The binder covers a largely hydrophobic surface of the bacterial mannitol-specific phosphotransferase enzyme IIA component, where helices, strands and loops present leucines and methionines alongside several charged side chains.

The target sequence is: MDLVKFLKKELIWVDVSCETQEDIFKTVASQGEKLHYVTSHFLSKLLEREAVFPTGLKLDGYGVALPHTDPECVSEQFIAVLTSKKGIPFQLMEDKNQSVRAEVIFVLGLNEPHSQLEVLRQLMGIIQDKGNIRALNEANSAEQIIQILKKIAVNE

The starting binder is a nanobody: QVQLVETGGGLVQPGGSLRLSCTASGFELMLYYVYWVRQAPGKGLEWLSGITPLLGRKSYARSVKGRFTISRDNAKNTLYLQMNSLQPDDTAVYFCVKGGGFLYPGEDEEYWGQGTQVTVSS

Structure prediction before any mutation:
Amino acid sequence: MDLVKFLKKELIWVDVSCETQEDIFKTVASQGEKLHYVTSHFLSKLLEREAVFPTGLKLDGYGVALPHTDPECVSEQFIAVLTSKKGIPFQLMEDKNQSVRAEVIFVLGLNEPHSQLEVLRQLMGIIQDKGNIRALNEANSAEQIIQILKKIAVNE
Amino acid sequence: QVQLVETGGGLVQPGGSLRLSCTASGFELMLYYVYWVRQAPGKGLEWLSGITPLLGRKSYARSVKGRFTISRDNAKNTLYLQMNSLQPDDTAVYFCVKGGGFLYPGEDEEYWGQGTQVTVSS
Repeated sequence: MDLVKFLKKELIWVDVSCETQEDIFKTVASQGEKLHYVTSHFLSKLLEREAVFPTGLKLDGYGVALPHTDPECVSEQFIAVLTSKKGIPFQLMEDKNQSVRAEVIFVLGLNEPHSQLEVLRQLMGIIQDKGNIRALNEANSAEQIIQILKKIAVNE
Repeated sequence: QVQLVETGGGLVQPGGSLRLSCTASGFELMLYYVYWVRQAPGKGLEWLSGITPLLGRKSYARSVKGRFTISRDNAKNTLYLQMNSLQPDDTAVYFCVKGGGFLYPGEDEEYWGQGTQVTVSS
């Protein structure tokens, strides 16, 4: 399963001016509802899930987050991508008493177990390479994000 | 079906080493918190070491830090515990445990292996 199949240009934002994870989640949920990709419960379930089970990942000199919620809130599978040069604070998955500024945020709208596993395997390969995250953060458009991710997927 | 099978236990002299293996089936180790626990004769359960989902951050109990090393081989779906400088107080049954998952962390059942006996005696 190639994660590129779940990228939607309409769910990609570069260098967002948002300052909080709530703003990020509202942005994705609003557009996801307009596209009929998520239910009206998606936003509240996403906020609730992140508060209890945070998804921030601290890597060597940078941060990423992988927010997701109940598959019942997802009508059409997608991966939303948001970049932030300043980073958005997320608590660490490994220790909710610590946080990281997430420079790239992948909001996962996945509702099939096989798709979930394959996408996560690919994402882990992508995010552990600092050069990939830097390239995504330097992108100027949703189209550039898609092309960067396509190029990484081909080289895998 | 979720299954965890420990191997590698046995009798070893003080100062010796053993490597425990835990082969998982029915789930992907990479997606779950997995850890080692032991139970010495007449004592309660003691958490020893764990590895987190995804990035695989490792943690150790103070009693074993520096002597034991946890590792995970995602391709073989196998968790390891390398135990060095073993002493008689390390004598116990050692269990591999599947904990909470990244995708569904709140309602995952814990699953335990059958355990493997480690005996440290001269």

Numbering runs sequentially along each chain and follows no antibody scheme. All structures and shifts in binding are computed, not measured.

The first variant changes binder arginine 57 to histidine in CDR2 and glycine 106 to aspartate in CDR3. Arg57 forms a salt bridge with target Glu94, and Gly106 grazes target Phe53. The pair would seem to leave predicted affinity about where it was, and is not kept. His57 and Asp106 rest against those same partners, and a new hydrogen bond from binder Thr52 to Glu94 may offset the lost bridge.

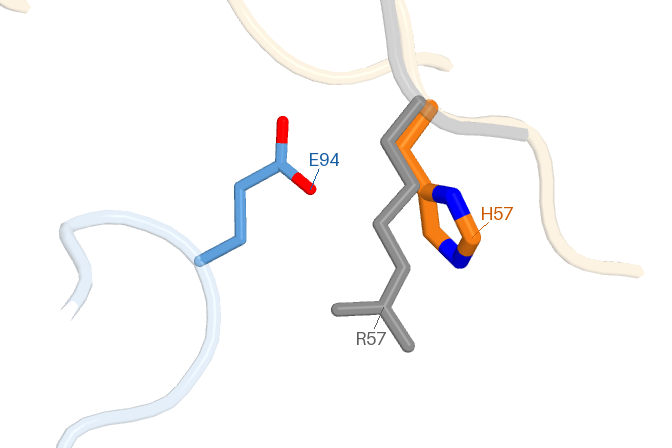
Arginine 57 to histidine, with the old side chain gray, the new one orange and target Glu94 blue. Each close-up shows one of several predicted models, with close polar atoms joined by dashes; the discussion ignores those that don't recur across predictions.

In CDR1, methionine 30 to phenylalanine replaces a contact with target Arg121, while arginine 57 to threonine replaces the bridging arginine. Applied to the starting design, the pair favors modelled binding and gives a new running best. Phe30 spans target Leu120, Arg121 and Met124, and binder Thr57 and Thr52 both hydrogen-bond to target Glu94. The ring plausibly covers the helix better, though neither change is isolated.

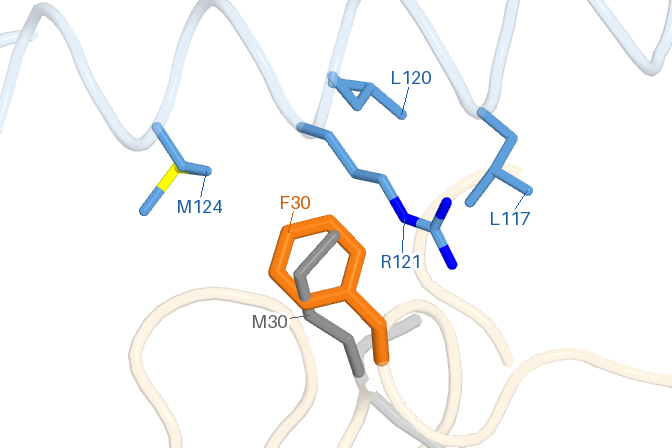
Methionine 30 to phenylalanine, beside target Leu117, Leu120, Arg121 and Met124.

Phenylalanine 30 to serine removes that ring, together with leucine 55 to arginine, at a CDR2 contact with target Leu57, Leu59 and Met124, and glycine 106 to leucine, near target Phe53. The combination is predicted to weaken binding greatly. No reliable binding arrangement emerges, perhaps because two hydrophobic contacts turn polar at once.

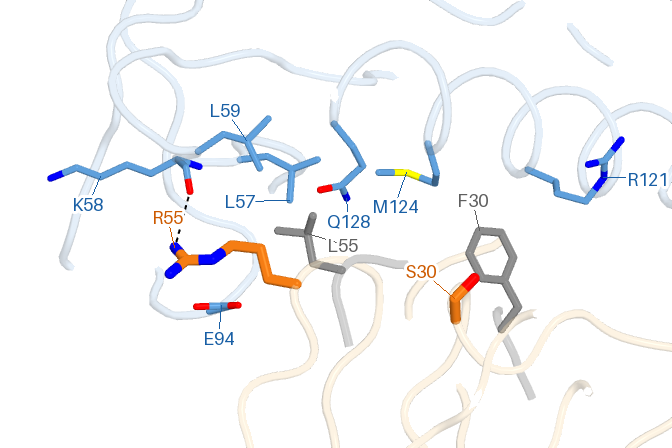
Leucine 55 to arginine and phenylalanine 30 to serine, with target Leu57, Leu59, Arg121 and Met124.

Phenylalanine 30 to leucine, on the target helix, is paired with threonine 52 to isoleucine, at a hydrogen bond to target Glu94. This is likely a large setback. Leu30 only brushes target Leu117 and Arg121, and Ile52 meets target Met93 and Glu94 without the bond. Either reduced helix coverage or the missing hydroxyl could be responsible.

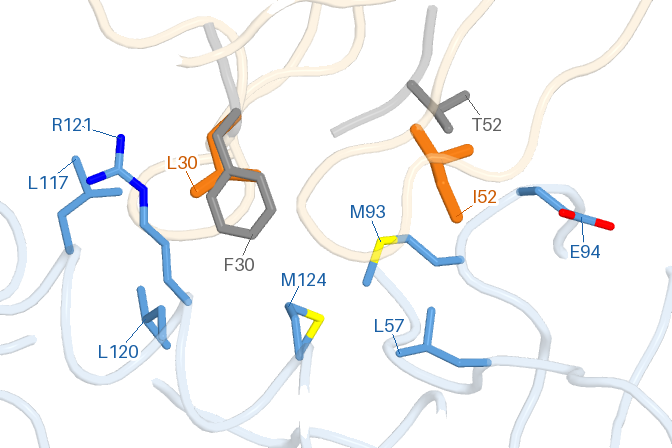
Phenylalanine 30 to leucine and threonine 52 to isoleucine, with target Met93, Glu94, Leu117 and Arg121.

Threonine 52 to serine alters the same Glu94 contact, while valine 34 to methionine alters a CDR1 residue with no lasting target contact. The variant is expected to perform on par with the running best, which stands. Ser52 retains the hydroxyl and its bond, and Met34 finds no steady partner, which may explain the tie.

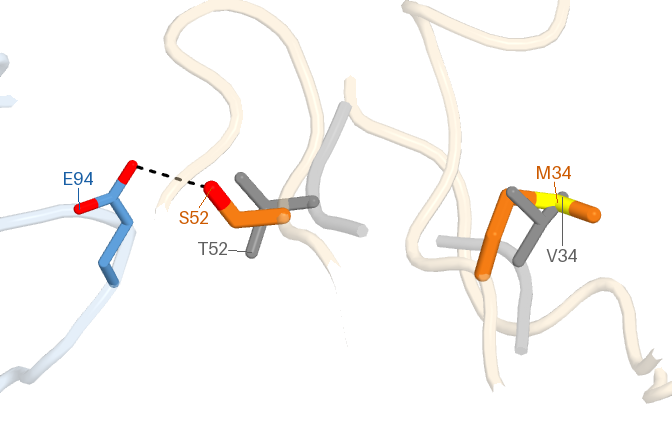
Threonine 52 to serine and valine 34 to methionine, with target Glu94.

The binder is altered by leucine 31 to phenylalanine in CDR1, with tyrosine 104 to phenylalanine and proline 105 to glycine in CDR3. Leu31 touches target Leu117 and Leu120, Tyr104 target Pro71, and Pro105 target Arg49 and Phe53. The modelled grip loosens. Phe31 adds target Arg121 as binder Phe30 loses it and Leu120, Phe104 moves to target Pro113 and Gln116, and Gly105 keeps little contact. Competing rings or a more flexible CDR3 may be the cause.

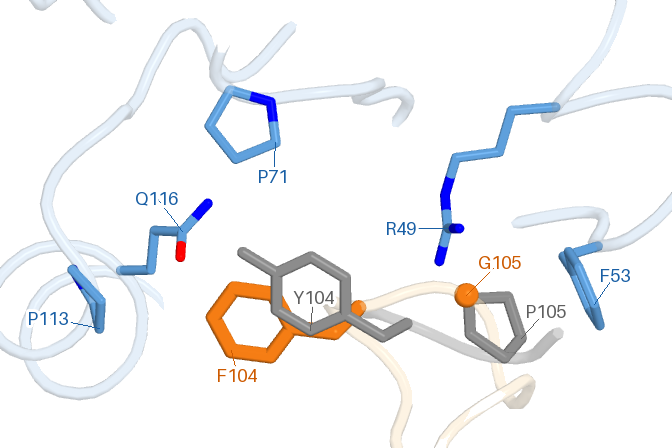
Tyrosine 104 to phenylalanine and proline 105 to glycine, with target Arg49, Phe53, Pro71, Pro113 and Gln116.

Phenylalanine 30 to arginine, at the helix contact, comes with leucine 54 to tyrosine and leucine 103 to glutamine. In CDR2, Leu54 touches target Met124; in CDR3, Leu103 lies against target Gln116 and Leu120 and bonds through its backbone to Arg49. These changes would seem to leave predicted affinity far lower. The binder cannot be placed with confidence, so the loss of nonpolar contacts is only a suspected cause.

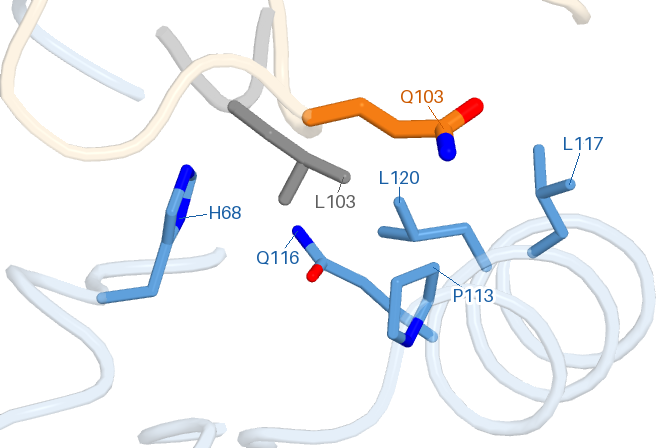
Leucine 103 to glutamine, with target His68, Gln116 and Leu120.

Phenylalanine 30 to lysine and tyrosine 104 to leucine replace the rings that meet the target's helix and Pro71. Applied to the running best, they strongly disfavor computed binding. No dependable pose is found, but a flexible, charged lysine seems a poor substitute for a ring over target Leu120 and Met124.

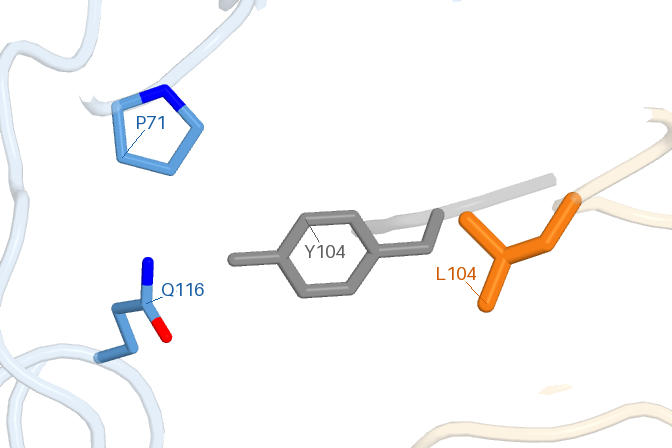
Tyrosine 104 to leucine, laid onto the earlier design's pose, with target Pro71 and Gln116.

Leucine 54 to isoleucine, beside target Met124, accompanies phenylalanine 102 to tryptophan. Phe102, in CDR3, nestles among target Leu66, His68, Met93 and Leu120. The pair is predicted to weaken binding. Ile54 adds target Met93, and Trp102 trades Leu120 for Met124 while gaining a backbone bond to target Arg49. Binder Leu31, Leu55 and Leu103 each lose a partner, suggesting that the bulkier ring or the branched isoleucine disturbs the fit.

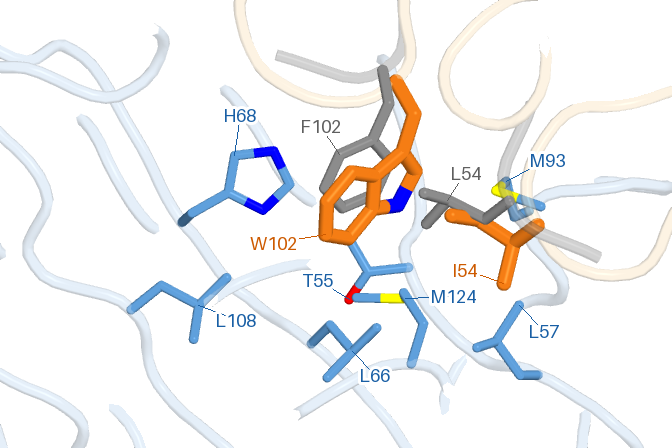
Phenylalanine 102 to tryptophan and leucine 54 to isoleucine, with target Leu66, His68, Met93 and Met124.

Leucine 103 to tryptophan enlarges the residue on target Gln116 and Leu120, and glycine 106 to aspartate adds a side chain near target Phe53. This is likely an improvement, and both changes are carried forward. Trp103 keeps the old contacts, reaches target His68, Leu108 and Leu110, and hydrogen-bonds to the Gln116 backbone, while Asp106 leans on Phe53. The indole probably fills space that leucine leaves open, although the aspartate may contribute too.

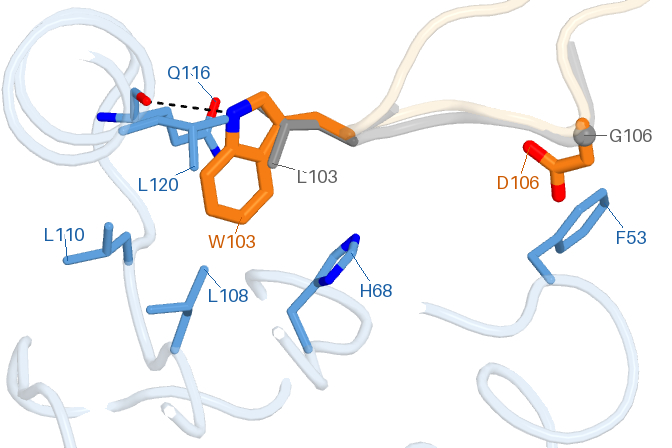
Leucine 103 to tryptophan and glycine 106 to aspartate, with target Phe53, His68, Leu108, Leu110 and Gln116.

Phenylalanine 30 to glutamine and phenylalanine 102 to asparagine put amides in place of the rings on the target helix and in the pocket around target Leu66 and Met93. The variant is expected to perform far worse than the running best. It has no credible docked arrangement, presumably because amides cannot replace so much nonpolar surface.

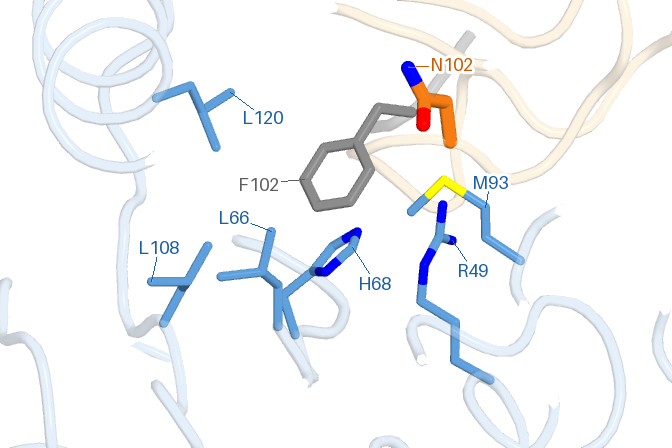
Phenylalanine 102 to asparagine, with target Leu66, His68, Met93, Leu108 and Leu120.

The binder is altered by glycine 56 to asparagine, tryptophan 103 to leucine and proline 105 to tryptophan. Gly56 in CDR2 skims target Glu94, Trp103 reaches target Leu108 and Leu110, and Pro105 meets target Arg49 and Phe53. The predicted grip loosens sharply. Asn56 has no steady partner, Leu103 keeps only target His68 and Leu120, and Trp105 turns to target Pro71 and Gln116. Binder Asp106 also leaves Phe53, so CDR3 appears to be seated differently.

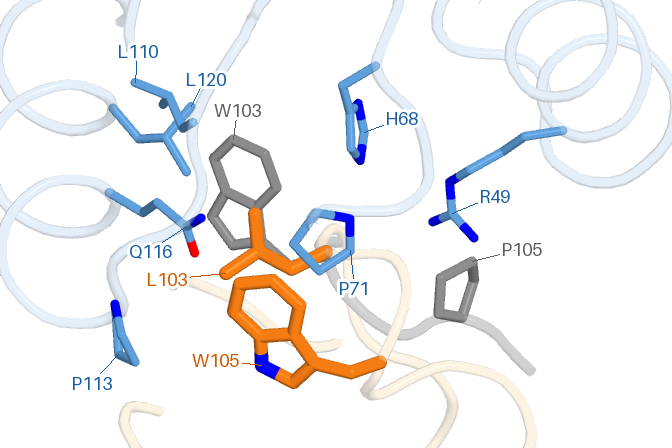
Tryptophan 103 to leucine and proline 105 to tryptophan, with target Arg49, His68, Pro71, Gln116 and Leu120.

Leucine 31 to methionine, phenylalanine 102 to aspartate and proline 105 to methionine affect contacts with target Leu117, the hydrophobic pocket, and target Arg49 and Phe53, respectively. They would seem to leave computed affinity much lower. The pose shifts: Met31 touches more of the helix, but Asp102 makes only a backbone bond to Arg49 and Met105 has no stable contact. The cost of burying a carboxylate is a likely factor.

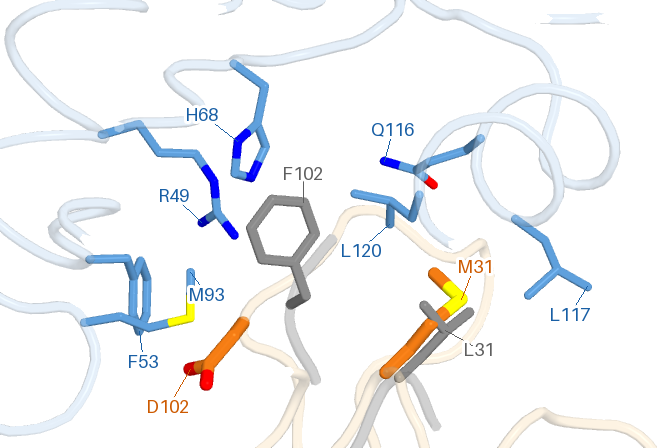
Phenylalanine 102 to aspartate and leucine 31 to methionine, with target Arg49, His68, Met93, Leu117 and Leu120.

Leucine 55 to tyrosine replaces a residue touching target Leu57, Leu59, Glu94, Met124 and Gln128, and aspartate 106 to serine shortens the one on target Phe53. Applied to the running best, they disfavor modelled binding. Tyr55 retains only Leu59 and Met124, and Ser106 hardly reaches Phe53. A flat ring may suit this patch less well than leucine.

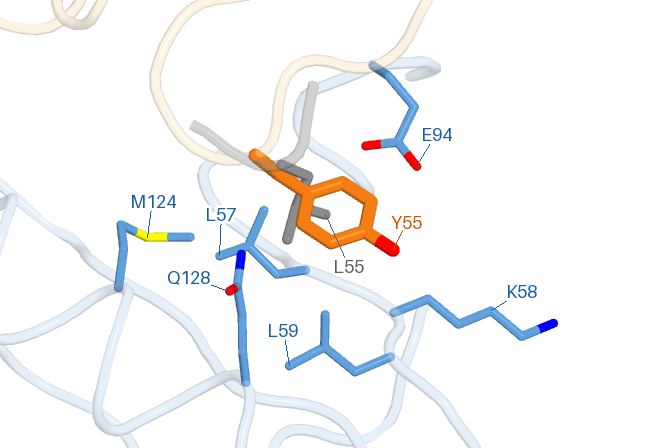
Leucine 55 to tyrosine, with target Leu57, Leu59, Met124 and Gln128.

Leucine 54 to tyrosine is combined with proline 105 to methionine. Leu54 now sits among target Met93, Leu120 and Met124, and Pro105 against target Arg49 and Phe53. Binding is predicted to weaken greatly. Without a trustworthy pose, crowding by tyrosine and loss of proline's rigidity remain conjectures.

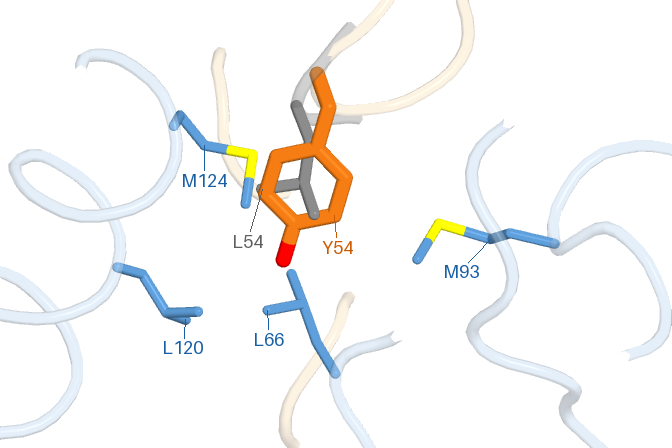
Leucine 54 to tyrosine, with target Leu66, Met93, Leu120 and Met124.

Glutamate 28 to valine changes a CDR1 residue that touches target Leu117 and forms a salt bridge with Arg121, while tryptophan 103 to leucine withdraws the indole from target His68, Leu108 and Leu110. This is likely a setback. Val28 keeps only Leu117, and Leu103 returns to its earlier, narrower contacts. Both losses plausibly matter.

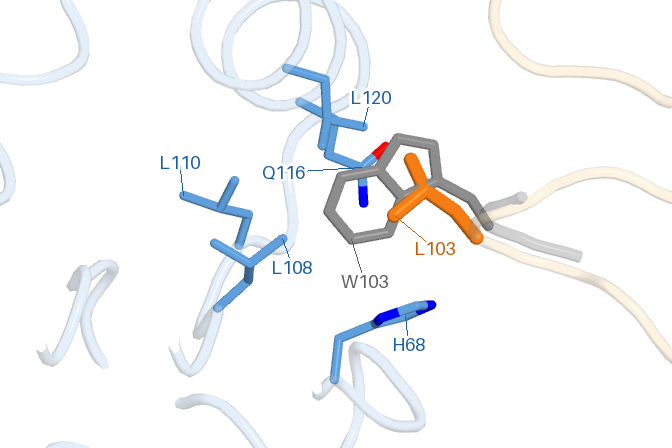
Tryptophan 103 to leucine, with target His68, Leu108, Leu110, Gln116 and Leu120.

Leucine 31 to alanine trims a contact with target Leu117, valine 34 to methionine changes a residue with no steady partner, and threonine 52 to glutamine replaces a hydroxyl bonded to target Glu94. The variant is predicted to perform better than the running best, and replaces it. Ala31 just grazes target Leu120, Met34 remains unengaged, and Gln52 touches Glu94 without bonding. Binder Phe30 exchanges target Met124 for Leu117, Tyr104 gains a hydrogen bond to target Gln116, and Trp103 loses its bond to Gln116 but bonds through its backbone to target His68. Alanine may give its neighbours room to settle, but these mixed exchanges do not clearly explain the gain.

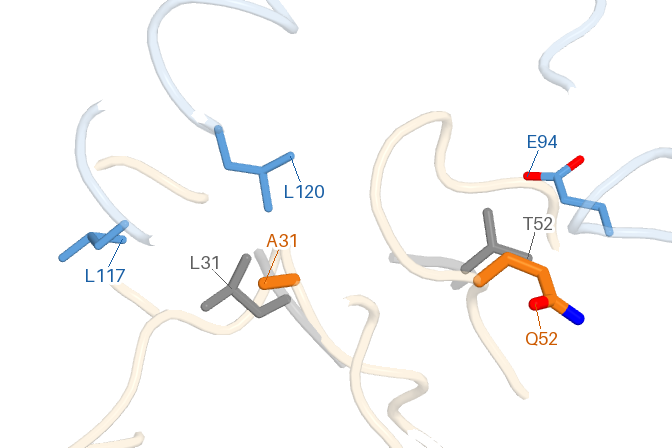
Threonine 52 to glutamine and leucine 31 to alanine, with target Glu94, Leu117 and Leu120.

This variant is the overall best, carrying Phe30, Ala31, Met34, Gln52, Thr57, Trp103 and Asp106. Its interface is modelled with confidence, and it is predicted to bind far better than the starting design.

Its sequence is: QVQLVETGGGLVQPGGSLRLSCTASGFELFAYYMYWVRQAPGKGLEWLSGIQPLLGTKSYARSVKGRFTISRDNAKNTLYLQMNSLQPDDTAVYFCVKGGGFWYPDEDEEYWGQGTQVTVSS

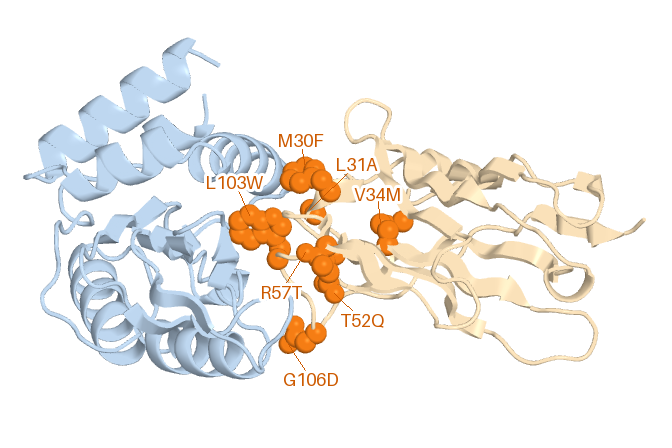
The final complex, with the target pale blue, the binder pale orange and side chains that differ from the start as orange spheres.

Against this target, the predictions favor a binder built around aromatic side chains: Phe30 on the helix bearing target Leu120 and Arg121, Phe102 among target Leu66, His68 and Met93, and Trp103 extending to target Leu108 and Leu110. They also favor leucines at binder positions 54 and 55, against the target's methionines and leucines, and proline at 105, beside target Phe53. Polar contacts complete the preferred interface, pairing binder Glu28, Thr57, Tyr104 and Asp106 with target Arg121, Glu94, Gln116 and Arg49, respectively. Binder positions 34, 52 and 57 tolerate some variety, and position 31 can be small. Because every variant combines changes, these preferences are inferred, but the predictions argue against polar or charged side chains at 30 and 102, tyrosine at 54 or 55, a smaller residue at 103, and replacement of Pro105.